The surface we are looking at belongs to an iron-sulfur cluster assembly accessory protein from Pseudomonadota. It spans a helix, the loop that follows, and several neighboring strands, and a 70-residue minibinder covers it mainly with its second helix. All the structures and binding outcomes here are computed predictions, and none has been measured in an experiment.

Here is the target: MFSLTTNAATRIRQAAVEGGMEELALRVAARREADGSITYGMGFDEAHDGEHPALLSDGVTVLIATASQPLLQDTELDFVELEPGQYGFVFVPQAVQATAPTTRRGGCGGCGGGSCGTGSSC

And here is the starting binder: PSFEEYRRRIIEWFERNLSEKRARMLKYGLMLQFENLRGLQVYRGISESEAIRKLRDWAYDMAPEFPAEQ

Computed backbone of the complex, before any changes:
Amino acid sequence: MFSLTTNAATRIRQAAVEGGMEELALRVAARREADGSITYGMGFDEAHDGEHPALLSDGVTVLIATASQPLLQDTELDFVELEPGQYGFVFVPQAVQATAPTTRRGGCGGCGGGSCGTGSSC
Amino acid sequence: PSFEEYRRRIIEWFERNLSEKRARMLKYGLMLQFENLRGLQVYRGISESEAIRKLRDWAYDMAPEFPAEQ
């Protein structure tokens, strides 16, 4: 099941209030990349006809497409201090850190571990 | 351009090219997505250029009118 922490929900509600969009839902998407990693996306959206919320938490309605739901199983969205004075969102799986198995070719992480193979250039 | 500069250019494009309501929705959604990509940089180690690419792809997904070339 996908979940939000209180910190994450508070940040999302703050943005909705600032934008005057408190009636909108948070749409969360997940997609598996060609290199096997999962890319997460988030944004404000309205429910489509016949779509029902995947989650209601702390005043946040969350929409997740059926195709994205398996990729968000046992995943928690948190809002944390990444560096002193800098906050950001993190999708945290119940399993340990999502690092690829070690035998990747060209598996150089430009800004620290977890580089997703050869698909990106600087 | 830097990741922050690219975010600003996308916001300006939204404000210039979309209705006020849609631009506001996408601007605040982009702010959340930007903070998400910062988390990926720290915890997944994606490069700044990869973060820029993911942000551009997100903008195109949210507004197909958004030009792929910048």
């Amino acid at each position: 099941m996908f979940s939000l922490t209180t910190n994450a929900a508070t940040r999302i509600r703050q943005a909705a209030v600032e934008g005057g969009m408190e009636e909108l839902a948070l749409r969360v998407a997940a997609r598996r990349e060609a290199d096997g990693s999962i890319t997460y996306g988030m944004g404000f959206d309205e429910a489509h006809d016949g779509e029902h919320p995947a989650l209601l938490s702390d005043g946040v309605t969350v929409l997740i497409a059926t195709a994205s739901q398996p990729l968000l199983q046992d995943t928690e969205l948190d809002f944390v201090e990444l560096e002193p004075g800098q906050y950001g969102f993190v999708f945290v799986p119940q399993a340990v850190q999502a690092t690829a198995p070690t035998t990747r070719r060209g598996g150089c992480g430009g800004c620290g571990g977890g580089s997703c193979g050869t698909g990106s250039s600087c | 351009p830097s990741f922050e500069e690219y975010r600003r250019r996308i916001i300006e494009w939204f404000e210039r090219n979309l209705s006020e309501k849609r631009a506001r929705m996408l601007k605040y959604g982009l702010m959340l997505q930007f903070e998400n990509l910062r988390g990926l940089q720290v915890y997944r180690g994606i490069s700044e250029s990869e973060a820029i690419r993911k942000l551009r792809d997100w903008a195109y997904d949210m507004a197909p009118e958004f030009p792929a070339e910048q």

Each design modifies the best binder so far, which we call the baseline. The residues being changed are always the binder's, and the partners they touch are the target's.

We begin with M25R and Y43R. The binder's M25 rests against target M21, L24 and F44, and its Y43 against L82 and V90. If these changes go ahead, the baseline is predicted to be matched as a binder, so it stays. Both arginines keep the same partners, probably because their long carbon stems can stand in for nonpolar side chains.

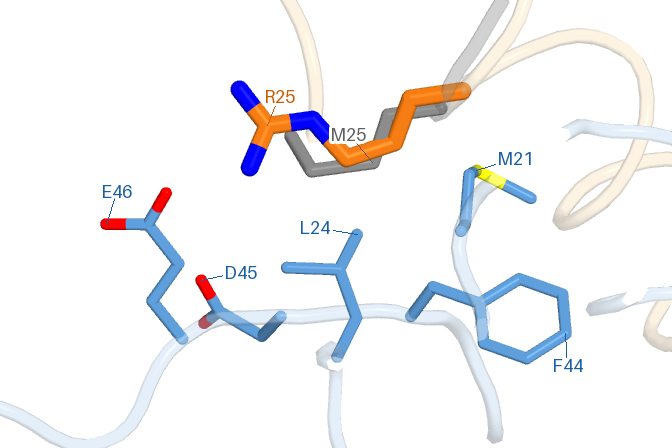
M25R near target M21, L24 and F44, with the old side chain gray, the new one orange and target residues blue. In every panel, a dashed line is a polar contact in that particular model; the discussion ignores those that don't recur across predictions.

Next come K21R and D57E. K21 only grazes target E46, and D57, on the third helix, has no lasting partner. The pair likely leaves complex formation unaffected. R21 forms a salt bridge with target E23, but competition from water may leave it worth little.

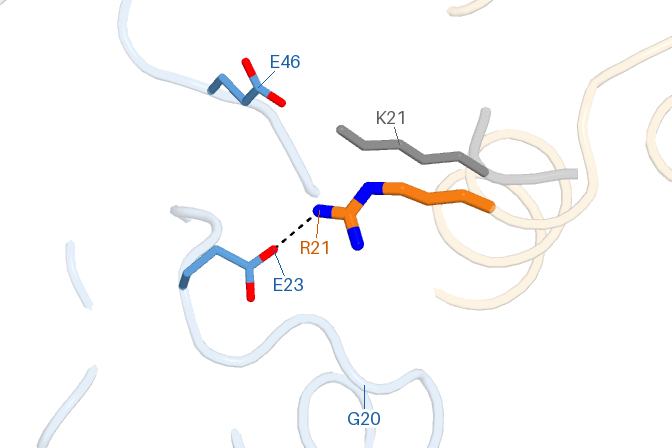
K21R beside target G20, E23 and E46.

Now take R24E with N36R. R24 hydrogen-bonds to the backbone of target G19, while N36 bonds to the backbone of Y40 and touches M42 and F91. In the prediction, this seems to hurt binding badly. The binder can no longer be placed reliably, so we have no new contacts to read. Either the charge reversal or the added bulk could be responsible.

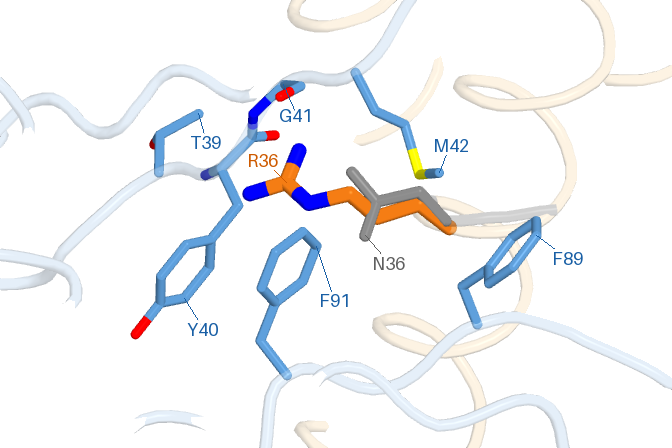
N36R laid onto the baseline's pose, near target Y40, M42 and F91.

The next design pairs M25R with A68Y. M25 lies on target M21, L24 and F44, and A68 sits in a loop with no regular partner. This variant is expected to bind better and becomes the baseline. R25 now bonds to the backbone of target G20 and forms a salt bridge with E23, while the binder's R24 moves its backbone bond from G19 to E18. Y68 makes no lasting contact. The polar links may help, but M25R brought no gain alongside Y43R, so we cannot assign it the credit.

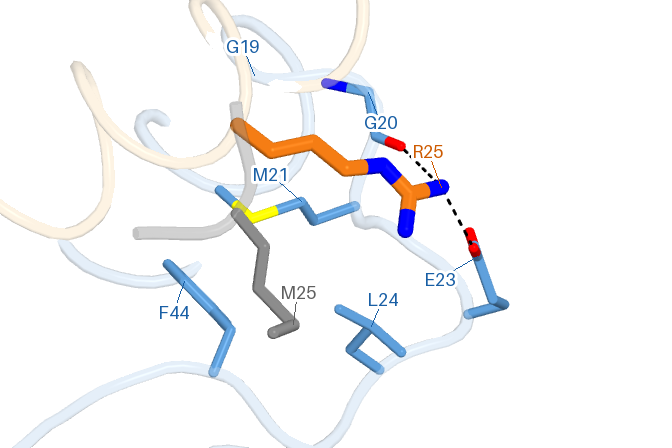
M25R among target G20, M21, E23, L24 and F44.

From there we try L40R and Y43R. L40 brushes target Y40, and Y43 covers L82 and V90. With these changes, predicted binding appears greatly diminished. Both arginines make only glancing contact, and the binder's R24 and R25 lose their links to E18 and E23. Since Y43R was tolerated earlier, suspicion falls on R40, or on crowding positive charges near the binder's R44.

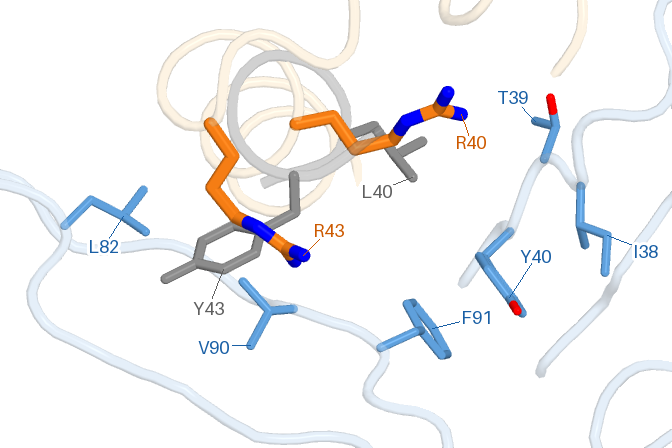
Y43R and L40R with target I38, T39, Y40, L82 and V90.

Consider R24M with R44L. R24 holds the backbone of target E18, while R44 lies against Y40 and hydrogen-bonds to it and to the backbone of F91. If these go ahead, the baseline is expected to remain by far the better binder. M24 merely skims G19 and M21, and L44 finds no stable partner. Neither side chain can donate a hydrogen bond, which plausibly loosens both ends of the helix.

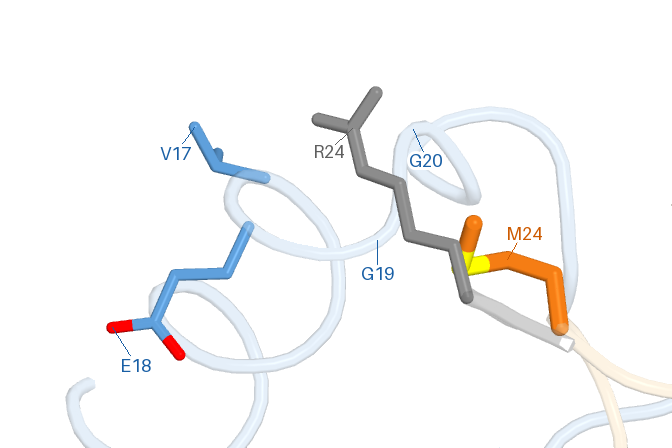
R24M beside target V17, E18, G19 and G20.

What about L40F with R44K? L40 hardly reaches target Y40, whereas R44 bonds to both Y40 and F91. The combination likely disfavors complex formation. F40 does settle on T39 and Y40, but K44 keeps none of the arginine's contacts. That suggests position 44 needs arginine's flat, hydrogen-bonding head as well as its charge.

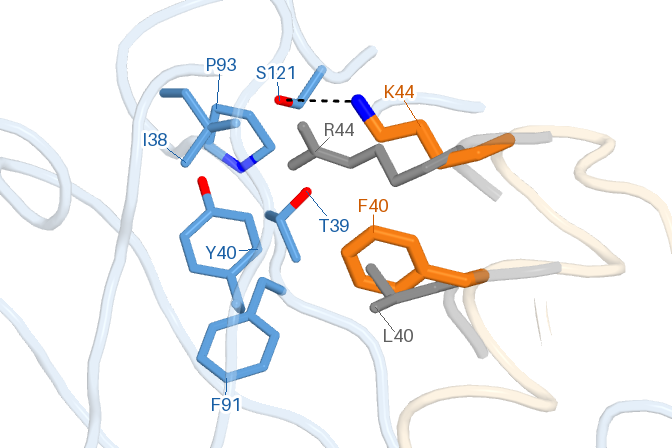
R44K and L40F near target T39, Y40 and F91.

We turn to Q33E and L40Q. The binder's Q33 bonds to the backbone of target M42, and L40 sits at the edge of Y40. These seem not to matter for modelled binding. The new glutamate keeps the M42 bond, and Q40 lies against Y40 and bonds to its backbone, perhaps just repaying the cost of taking an amide out of water.

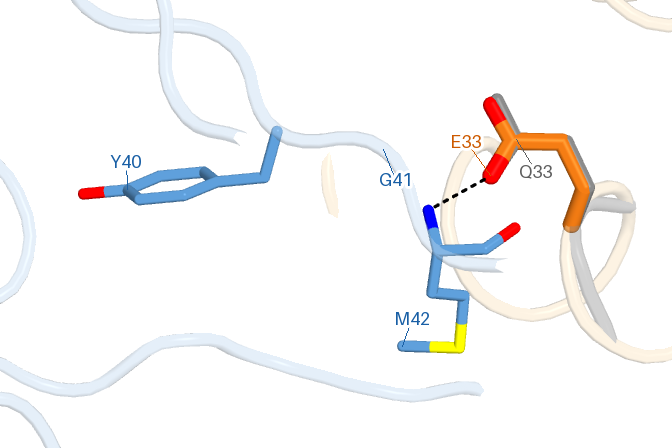
Q33E beside target Y40, G41 and M42.

Then we have R38K and K54R. R38 touches target L82 and bonds to Q86 and the backbone of Y87; K54 forms a salt bridge with target E33 and touches T39. This variant is predicted to bind worse and is dropped. K38 only brushes L82 and Q86, and R54 trades the salt bridge for a bond to T39. Both swaps preserve charge, so geometry is the likely issue.

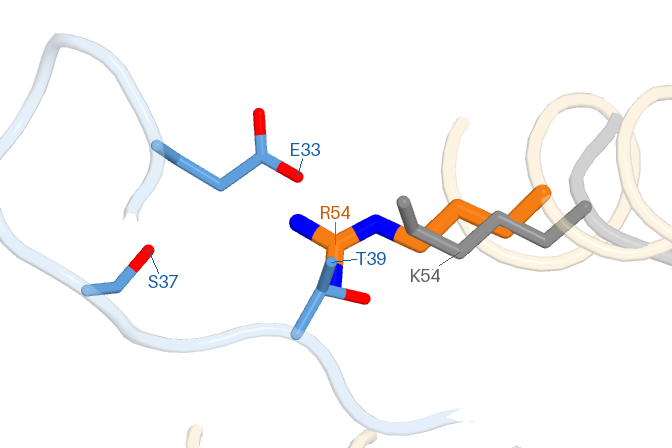
K54R with target E33, S37 and T39.

N36Q and V42I each add one carbon. N36 bonds to the backbone of target Y40 and touches M42, and V42 rests on L82. In their presence, computed binding appears diminished. Q36 touches M42, F89 and F91 but loses the backbone bond, while I42 reaches L82 and E83. The binder's links to E18 and E23 also go, so the added bulk may displace the helix.

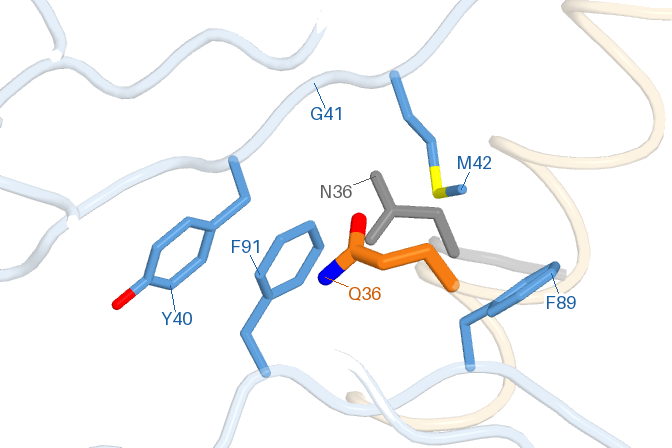
N36Q among target Y40, M42, F89 and F91.

Now look at R38L with L40M. R38 touches target L82 and bonds to Q86 and Y87, while L40 scarcely meets Y40. If these go ahead, the baseline is predicted to be outperformed, so we carry both forward. L38 leans on Q86 without the hydrogen bonds, and M40 lies across T39 and Y40. Flexible methionine may fit that strand well enough to outweigh the lost bonds, though leucine could contribute too.

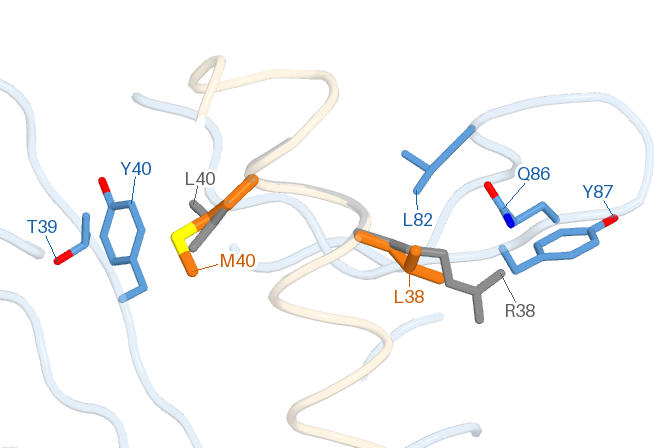
R38L and L40M with target T39, Y40, L82, Q86 and Y87.

The following design carries R24T and Y28N. R24 bonds to the backbone of target E18, and Y28 lies over E18 and G19. Together they likely disfavor complex formation. T24 still touches G19 but makes no bond, and N28 meets A15, E18 and G19. Threonine is probably too short, and asparagine offers less surface than an aromatic ring.

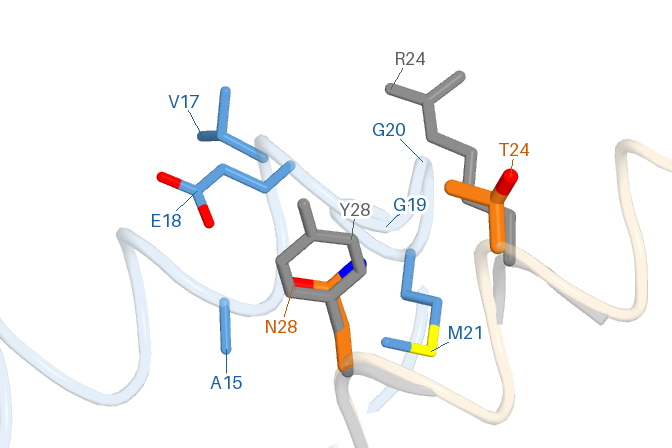
Y28N and R24T beside target A15, E18 and G19.

Y43R and D57E now return together. Y43 sits on target L82 and V90, and D57 has no regular partner. The pair seems to make no difference to predicted binding. R43 keeps V90 but gives up L82, and E57 forms a salt bridge with target R31. A loss and a gain may cancel, or both may be minor.

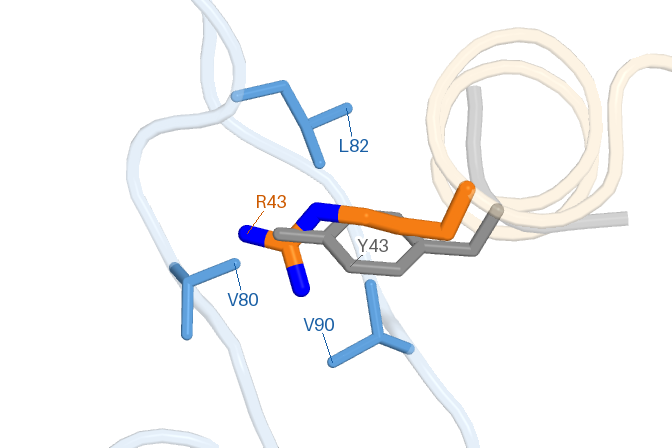
Y43R near target V80, L82 and V90.

Next are N36A and V42A. N36 holds the backbone of target Y40 and touches M42, and V42 contacts L82. This variant shows no computed gain or loss. A36 makes only faint contact, A42 still reaches L82, and the binder's Q33 picks up a bond to the Y40 backbone, which may compensate. These positions seem to accept shrinking more readily than growth.

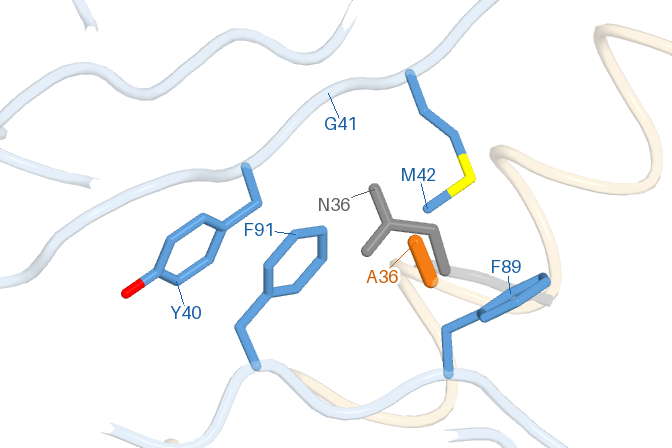
N36A among target Y40, M42, F89 and F91.

Take R25F with L38Y. R25 bonds to the backbone of target G20, touches M21 and pairs with E23, while L38 rests on Q86. With these aromatics present, modelled binding appears sharply diminished. F25 lies on M21, L24 and D45 without polar links, and Y38 touches L82 and Q86 and bonds to E83. The binder's R24 and R44 lose their bonds to E18 and Y40, suggesting that the rings unsettle the whole helix.

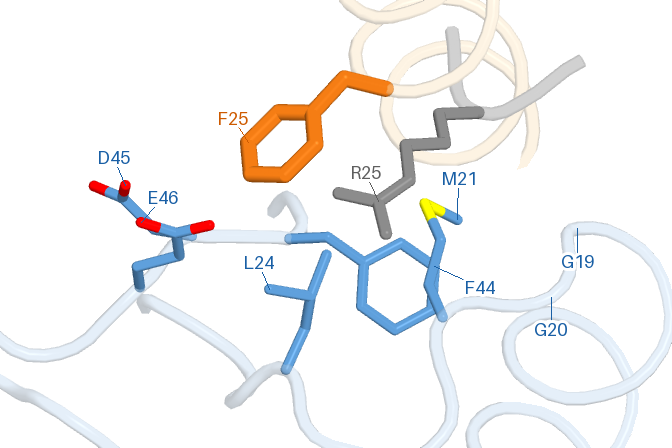
R25F near target G20, M21, L24 and D45.

Another design combines R25L and E35N. R25 engages target G20, M21 and E23. E35 forms a salt bridge with R11, lies against F79 and F89, and shares a backbone-to-backbone bond with F89. If these go ahead, the baseline is expected to be much the better binder. L25 makes only nonpolar contact with M21 and L24, and N35 retains F89 but loses R11 and F79. Removing both charge pairs is a plausible cause, and the binder's L32 also slips off R11 and A15.

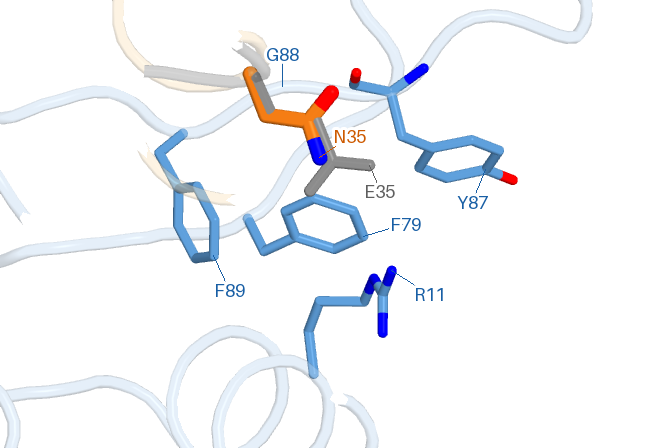
E35N with target R11, F79 and F89.

Now consider R25Y and Y43Q. R25 again starts on target G20, M21 and E23, and Y43 on L82 and V90. The changes likely disfavor complex formation. Y25 touches M21 and L24 without arginine's polar links, and Q43 keeps V90 but exchanges L82 for a bond to the backbone of F91. Position 43 has tolerated losing L82 before, which points tentatively to position 25.

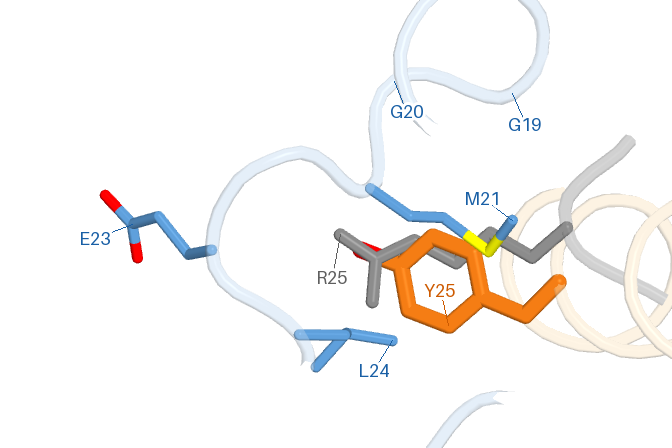
R25Y beside target G20, M21, E23 and L24.

We move to R7M and D57E, on the binder's first and third helices, where neither original residue stays in touch with the target. The pair seems to help predicted binding, and both are kept. Neither M7 nor E57 gains a lasting partner, so the contacts do not explain the result.

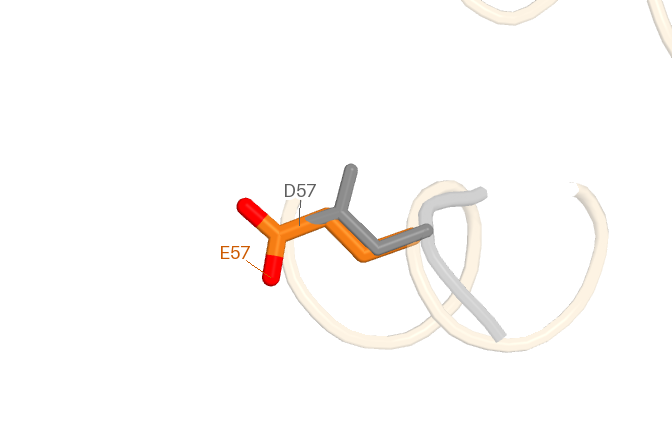
D57E, with no target residue close enough to be drawn.

That design is the best overall, and it is predicted to bind far better than the start. It carries R7M, M25R, R38L, L40M, D57E and A68Y.

Its sequence is: PSFEEYMRRIIEWFERNLSEKRARRLKYGLMLQFENLLGMQVYRGISESEAIRKLREWAYDMAPEFPYEQ

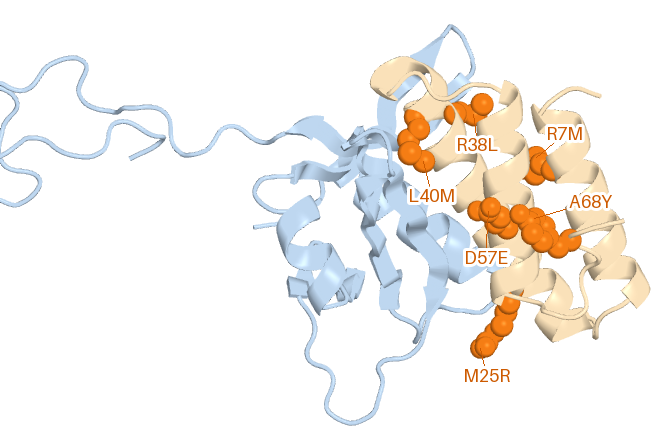
The whole final complex, with the target pale blue, the binder pale orange and side chains that differ from the start as orange spheres.

So what does this target want from a binder? Because the changes came in pairs, preferences at single positions are inferences. The predictions favor a helix with a nonpolar center and hydrogen-bonding arginines toward both ends. In the center, the binder's L32 sits against target R11, I12, A15, F44 and F89, with Y28 covering the target helix and E35 pairing with R11. Binder Q33 and W58 bond to the backbone of M42, and K54 pairs with target E33. L32 and W58 were never varied, so their case rests on contacts alone.

At the ends, the predictions favor R24 for the backbone of target E18, R44 for Y40 and F91, and R25 beside M21, although its salt bridge to E23 does not persist in the final model. They also favor leucine at binder position 38 together with methionine at 40, and small side chains at 36 and 42, while position 43 is more forgiving. They argue against replacing those arginines, even with lysine at 44, against neutralizing E35 or shrinking Y28, and against adding bulk at 36 and 42 or clustering positive charge at 40 and 43.